# Shaping a minibinder against a bacterial response regulator

The target was a response regulator from a bacterial two-component system, possibly a single domain of the full protein. The starting design was a 64-residue minibinder.

Target sequence: MPKILLVEDDEDSYDMLMGRIEHKGYEVDLATTGEESLDMVGEANYDLILMDIRLPGFDGYEATDRIRERSDGDRYVPIIAITAYALEEDREKALAAGCDDYHAKPVHFSKLIEQMETLLGEEKAAPGQKAERE

Starting design: SMTIEELKDEIEEAAQIMDMYAKRAIKAKKEGNKEVFKVSMRRFFRFRKYKKELKAELKRKEAQ

Co-folded model of the target and the binder:
Amino acid sequence: MPKILLVEDDEDSYDMLMGRIEHKGYEVDLATTGEESLDMVGEANYDLILMDIRLPGFDGYEATDRIRERSDGDRYVPIIAITAYALEEDREKALAAGCDDYHAKPVHFSKLIEQMETLLGEEKAAPGQKAERE
Amino acid sequence: SMTIEELKDEIEEAAQIMDMYAKRAIKAKKEGNKEVFKVSMRRFFRFRKYKKELKAELKRKEAQ
């Protein structure tokens, strides 16, 4: 059973996403800050991370960058950025920070699941498969 | 915008998620797990609201 880390501070958003993700048969844990996400990645193995970019404290790009610094050489975890802004510049920022894909709000759950399944199905030896999924 | 069939599918999925949280809330109450009970009930009602919105949209599309 794939284990997902959702990083999201908005209660309405994370309640809805967690319910849908669990219903699809995934296990999902929640972090509500970038710092909490780092702690949780250090304590457990996740198969994929859903990273909201807007977080209290340091943002999801900073959290992603720090996750990538820690995971160098041993384990690579795919990360999908979830962002309110879907401009080309925002996509480029997500990829530069080390995200594997991005998803613009409002969340289209069927599309998000496809993005997750694609990344979960890939064998990974190194970081940095960067693909636009829109 | 969702089609009529997509709306019906979403309504059914929301109902299944509501059932999942209702069962979890009942178990949590029996076990005295107040936090799991609270979260399960909150999520139950969020999906109930979502289902109600979908039903309203379905009614509008069927009425044309």

All structures and binding effects described here were predicted by computation, and none was measured in a laboratory.

The binder laid two helices across a helical surface of the target. On helix 1, Ile17 covered target Gly19, Arg20 and His23, while Glu10 and Arg24 formed salt bridges with target Arg20 and Glu22, respectively. On helix 2, Arg42, Arg43 and Arg46 faced an acidic patch made of target Glu11, Asp12 and Asp15, and the binder's Phe47 and Tyr50 rested on target Met16.

Each mutant was made from, and compared with, the best design so far, called the baseline.

## 1. Arg42Tyr

Arg42, on binder helix 2, lay against target Glu11 and formed salt bridges with it and with Asp15. With tyrosine there, the mutant was a far poorer predicted binder. It had no reliable placement on the target, probably because a neutral ring could not replace a positive charge shared between carboxylates.

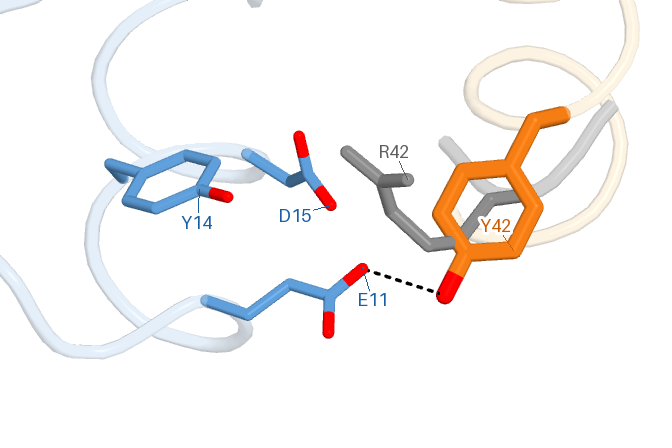
Arg42Tyr beside target Glu11, Tyr14 and Asp15, with the old side chain gray, the new one orange and target residues blue. In every panel, a dashed line is a polar contact in that particular model; the description keeps to bonds found in a majority of the models.

## 2. Arg46Lys

One turn along helix 2, Arg46 touched and formed salt bridges with target Glu11, Asp12 and Asp15. Lysine made a better predicted binder and entered the baseline. It kept all those salt bridges, although it no longer packed against target Glu11. Its compact charged tip may have fitted more easily among the acids, but the contacts did not clearly explain the gain.

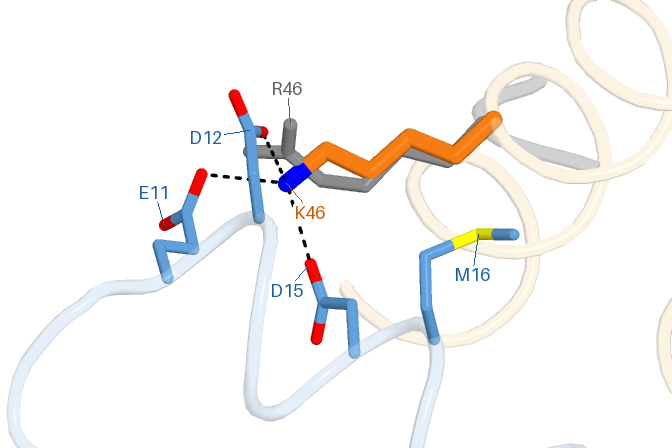
Arg46Lys with target Glu11, Asp12, Asp15 and Met16.

## 3. Arg43Ile

The binder's Arg43 lay across target Asp15 and Met18, pairing its charge with the aspartate. The isoleucine mutant was a poorer predicted binder. Ile43 touched only target Asp15, without a salt bridge, and binder Tyr21 lost its hydrogen bond to the backbone of target Gly19. Arginine's particular grip on the aspartate may therefore have helped to seat both helices.

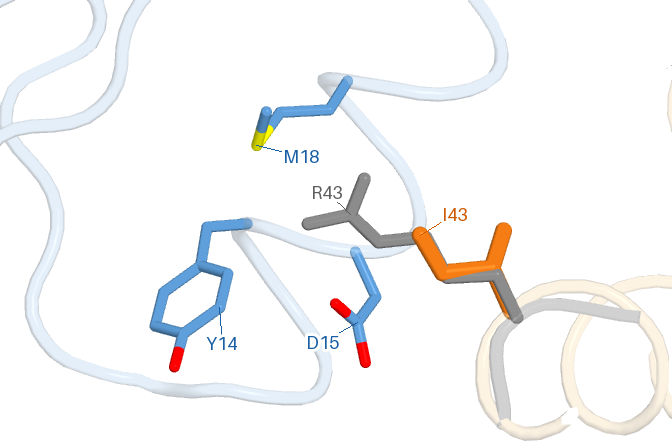
Arg43Ile near target Tyr14, Asp15 and Met18.

## 4. Ala56Val

Ala56, farther along binder helix 2, had no lasting contact with the target. Valine left predicted binding about the same and was not kept. It made no lasting contact either, so its extra bulk presumably lay outside the interface.

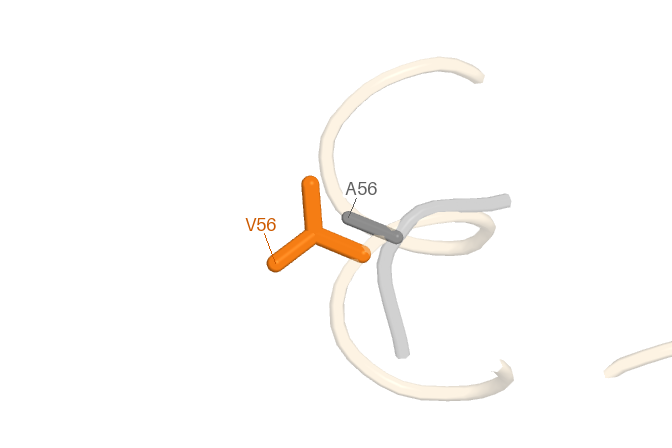
Ala56Val, with no target residue near enough to be drawn.

## 5. Arg43Lys

Lysine replaced Arg43, which bridged to target Asp15 and touched Met18. The result was a far poorer predicted binder, for which no dependable complex emerged. Positive charge alone was evidently insufficient here. Arginine's longer reach and flat guanidinium group, which can donate several hydrogen bonds, may have mattered. The same exchange had helped at binder position 46, so even a conservative substitution depended on its surroundings.

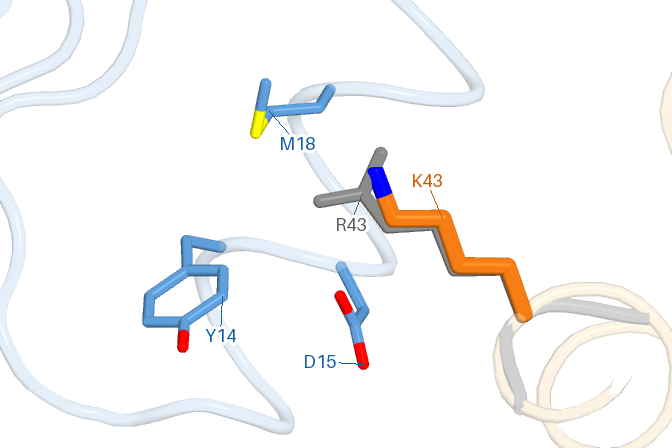
Arg43Lys alongside target Tyr14, Asp15 and Met18.

## 6. Lys46Tyr

The baseline's Lys46 paired with target Glu11, Asp12 and Asp15. Exchanging it for tyrosine gave a much poorer predicted binder, whose position on the target was uncertain. Both lysine and arginine had supported an interface here, which suggested that the cluster of acids needed a flexible, positive partner and could not make do with a bulky neutral ring.

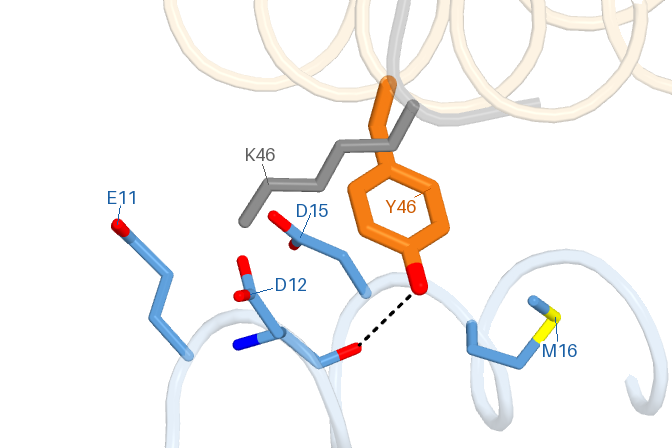
Lys46Tyr with target Glu11, Asp12, Asp15 and Met16.

## 7. Tyr50Glu

In the baseline, Tyr50 on helix 2 rested on target Met16 and hydrogen-bonded to target Arg20. Glutamate made the design a poorer predicted binder. It still touched the methionine but lost the hydrogen bond, and new salt bridges from binder Glu13 to target Arg20 and Lys24 did not compensate. A charged carboxylate was probably a worse cover for the nonpolar methionine than an aromatic ring.

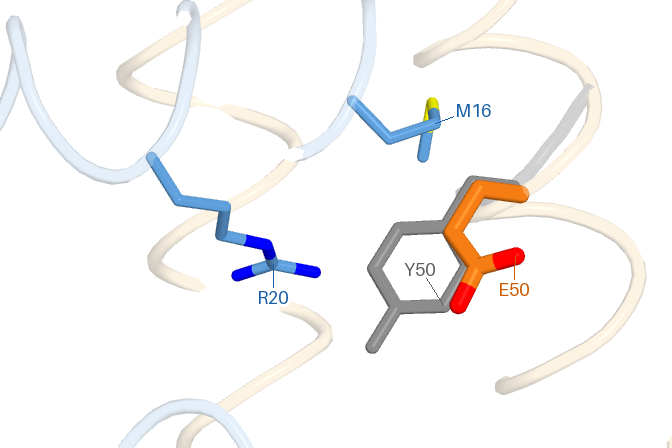
Tyr50Glu beside target Met16 and Arg20.

## 8. Glu13Tyr

Glu13, on binder helix 1, leaned against target His23. The mutant carrying tyrosine was a poorer predicted binder. The new ring only grazed the histidine. Aromatic rings can stack on histidine, but that requires a suitable distance and angle, which this position apparently did not offer.

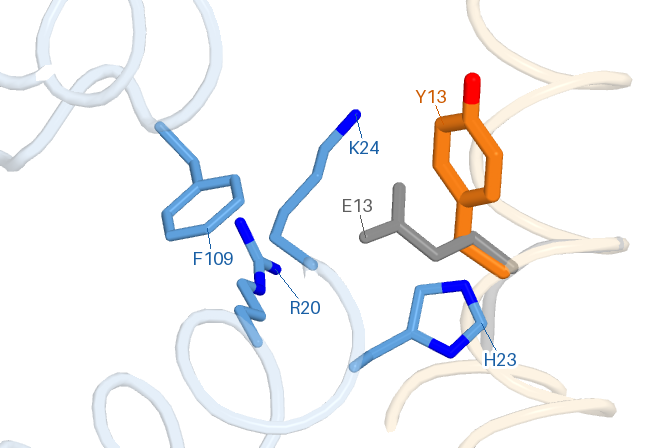
Glu13Tyr with target Arg20, His23, Lys24 and Phe109.

## 9. Glu13Ile

The same Glu13, in contact with target His23, was changed to isoleucine. This produced a better predicted binder, which became the baseline. Ile13 lay against both Arg20 and His23 of the target, probably giving their side chains a snug nonpolar surface. The gain came despite losses elsewhere: binder Gln16 stopped packing against target His23, and target Arg20 lost its contact with binder Phe47 and its hydrogen bond with binder Tyr50.

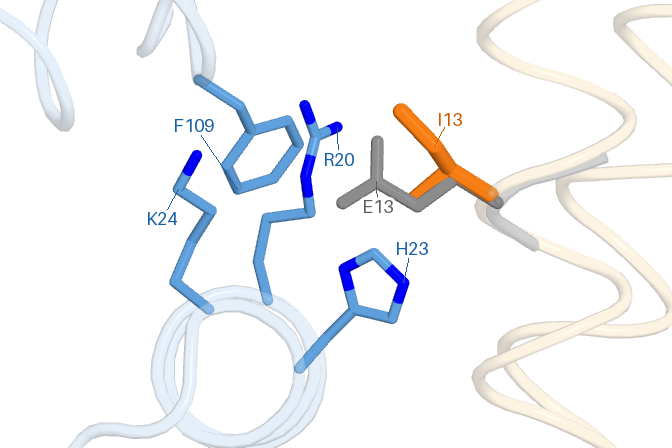
Glu13Ile near target Arg20, His23, Lys24 and Phe109.

## 10. Ile13Leu

Ile13, which spanned target Arg20 and His23, was swapped for its isomer leucine. A poorer predicted binder resulted. Leu13 reached only the histidine, although binder Gln16 and Phe47 regained their packing against target His23 and Arg20, respectively. Since the isomers are similarly hydrophobic, the difference probably lay in shape, with isoleucine branching closer to the backbone.

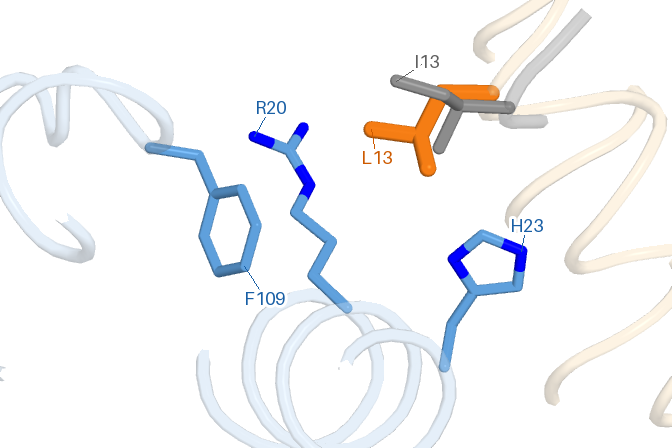
Ile13Leu beside target Arg20, His23 and Phe109.

## 11. Ile17Asp/Arg42Asn

This mutant altered both binder helices. Ile17 had covered target Gly19, Arg20 and His23, and Arg42 had bridged to target Glu11 and Asp15. Together the mutations made a far poorer predicted binder, with no trustworthy bound arrangement. Burying a charge at position 17 and removing one at position 42 were both plausible causes, and their effects could not be separated.

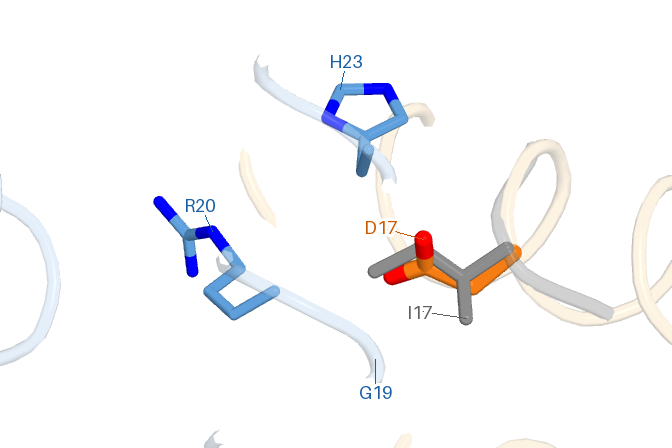
Ile17Asp with target Gly19, Arg20 and His23, the mutant overlaid on the earlier design's pose.

## 12. Gln16Glu/Phe45Arg

Gln16, on binder helix 1, hydrogen-bonded to target His23, whereas Phe45, on helix 2, had no persistent target contact. The double mutant was a better predicted binder, and both mutations were carried forward. Glu16 kept the hydrogen bond and Arg45 found no steady partner, so the contacts left the gain unexplained. This comparison alone could not credit either mutation.

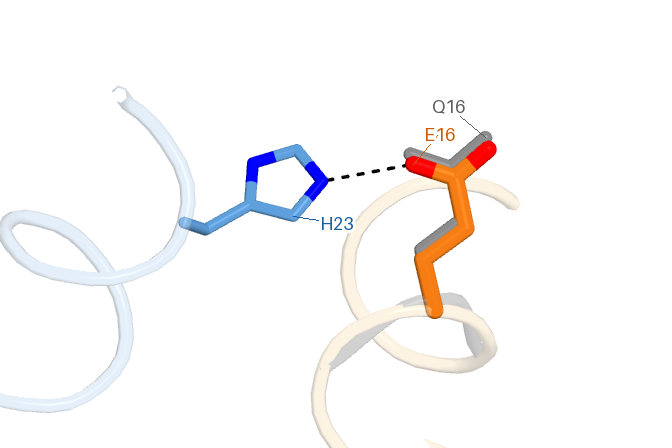
Gln16Glu next to target His23.

## 13. Tyr50Trp

By this stage, the binder's Tyr50 touched only target Met16. Tryptophan gave about as good a predicted binder, and the baseline retained tyrosine. The larger ring rested on the same methionine, consistent with a position that benefited from an aromatic surface but gained nothing from extra size.

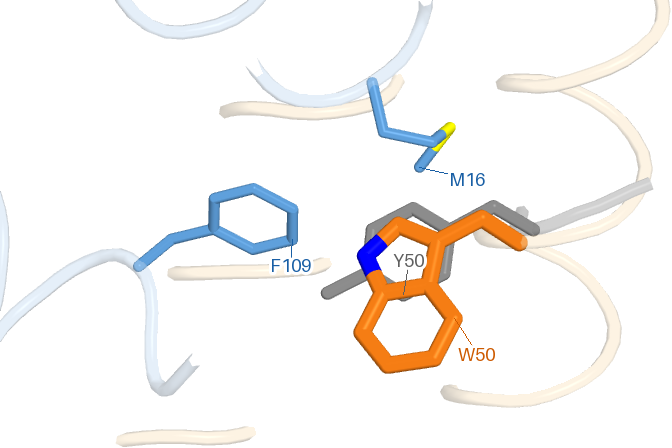
Tyr50Trp with target Met16 and Phe109.

## 14. Ile17Glu/Arg42Met

Glutamate replaced Ile17 over target Gly19, Arg20 and His23, while methionine replaced Arg42 opposite target Glu11 and Asp15. This pair yielded a much poorer predicted binder that could not be placed with confidence. As in mutant 11, a nonpolar contact had become acidic and a positive charge had gone. Either change, or both, could have been responsible.

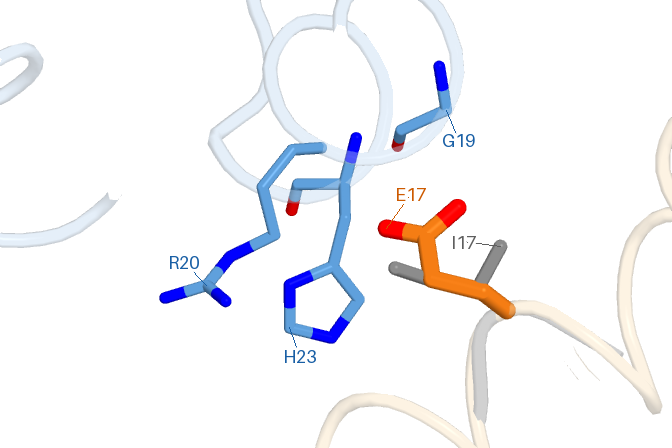
Ile17Glu near target Gly19, Arg20 and His23, the mutant superimposed on the earlier design's pose.

## 15. Arg43Leu

Leucine was tried in place of Arg43, the binder's link to target Asp15 and Met18. The mutant proved a poorer predicted binder. Like isoleucine, leucine touched only the aspartate, and the hydrogen bond from binder Tyr21 to target Gly19 disappeared again. A branched hydrocarbon seemed able to occupy the space without reproducing arginine's polar interactions.

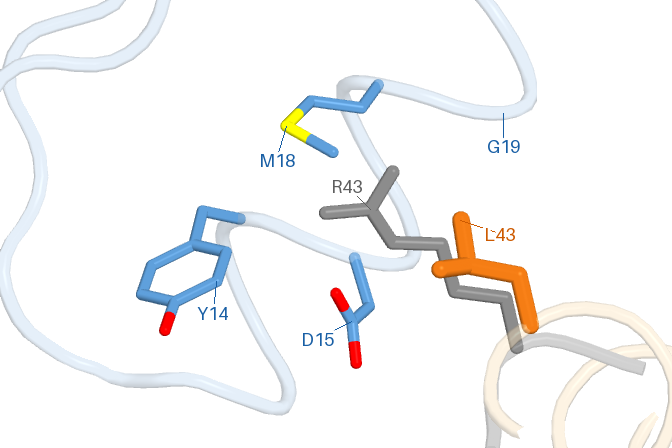
Arg43Leu with target Tyr14, Asp15, Met18 and Gly19.

## 16. Glu16Gln

The binder's Glu16, hydrogen-bonded to target His23, was returned to glutamine while Arg45 stayed in place. Predicted binding was essentially unchanged, and the baseline kept glutamate. Glutamine made the same hydrogen bond. This pointed to Phe45Arg as the likely source of the gain in mutant 12, perhaps through longer-range attraction to the target's acidic patch or an effect on the binder itself.

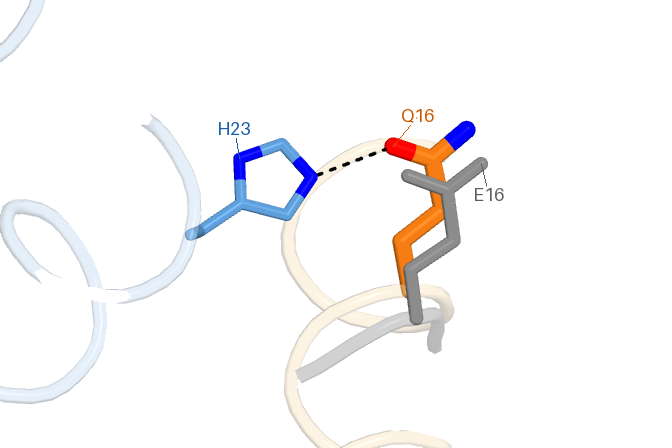
Glu16Gln beside target His23.

## 17. Ile17Tyr

Ile17, lying over target Gly19, Arg20 and His23, was changed to tyrosine. The design became a far poorer predicted binder and had no convincing docked position. Glycine has no side chain, so a partner helix can approach it closely. Isoleucine apparently filled that shallow space, whereas tyrosine was probably too large for it.

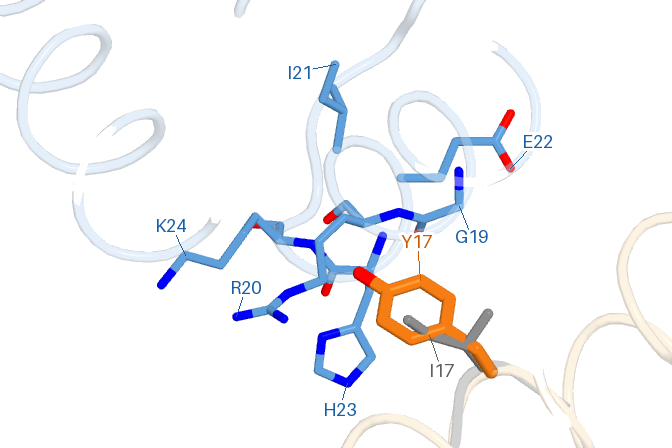
Ile17Tyr with target residues Gly19 through Lys24, the mutant overlaid on the earlier design's pose.

## 18. Arg43Met/Phe47Glu

On binder helix 2, Arg43 had engaged target Asp15 and Met18, and Phe47 had covered target Met16 and Gly19. Replacing both gave a far poorer predicted binder. Met43 touched the aspartate without a salt bridge. Glu47 still touched target Met16 and gained a salt bridge to target Arg20, but left the glycine. The new ion pair seemingly could not make up for the combined loss of arginine and the aromatic ring.

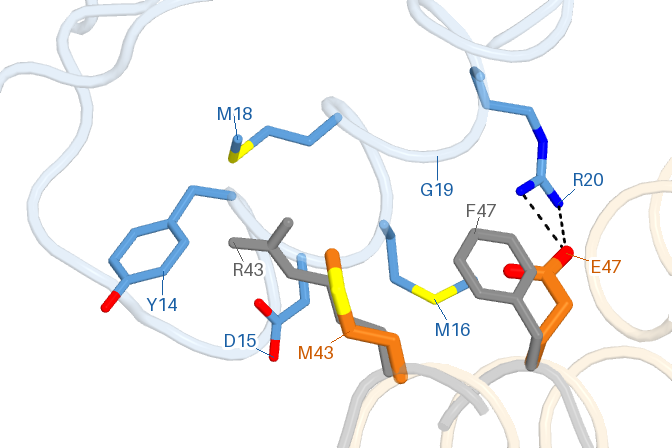
Arg43Met/Phe47Glu with target Asp15, Met16, Met18, Gly19 and Arg20.

## 19. Arg43Met

Here methionine alone replaced Arg43 against target Asp15 and Met18. It made a poorer predicted binder. Met43 touched both residues but formed no salt bridge, suggesting that packing was insufficient. Binder Met20 gained contact with target His23, but binder Tyr21 lost its hydrogen bond to target Gly19, Arg42 its salt bridge to target Glu11, and Lys46 its packing against target Asp12. The decline was smaller than in mutant 18, implying that Phe47Glu had added damage there.

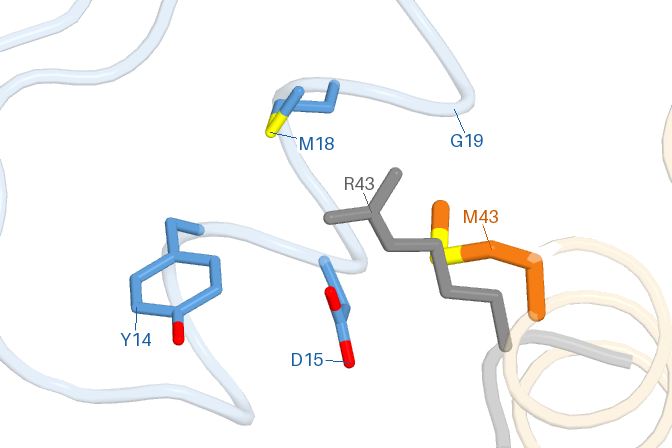
Arg43Met near target Tyr14, Asp15, Met18 and Gly19.

## The final design

The best design was mutant 12, which carried Glu13Ile/Gln16Glu/Phe45Arg/Arg46Lys relative to the start. It was a far better predicted binder than the starting design, and its interface was modelled with confidence.

Final sequence: SMTIEELKDEIEIAAEIMDMYAKRAIKAKKEGNKEVFKVSMRRFRKFRKYKKELKAELKRKEAQ

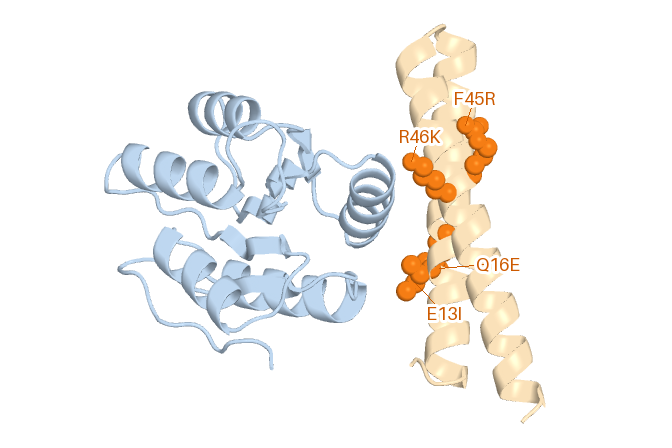
The whole final complex, with the target pale blue, the binder pale orange and side chains that differ from the start as orange spheres.

## What this target wants from a binder

Opposite target Glu11, Asp12 and Asp15, the predictions favored positive side chains of particular shapes: arginine at binder positions 42 and 43, and lysine at 46. Over target Gly19, Arg20 and His23, they favored isoleucine at binder positions 13 and 17. Target Met16 was best covered by aromatic rings, with phenylalanine at binder position 47 and tyrosine or tryptophan at 50.

Around this core, either glutamine or glutamate at binder position 16 could hydrogen-bond to target His23, and binder Arg45 appeared helpful without a steady contact. The binder's Glu10, Met20, Tyr21 and Arg24 also met the target, but were never varied.

The predictions argued against tyrosine at binder positions 13, 17, 42 and 46, leucine at 13, glutamate at 47 or 50, and every replacement tried for Arg43, even lysine. Acids at position 17 were also suspect, although they were tested only alongside the loss of Arg42.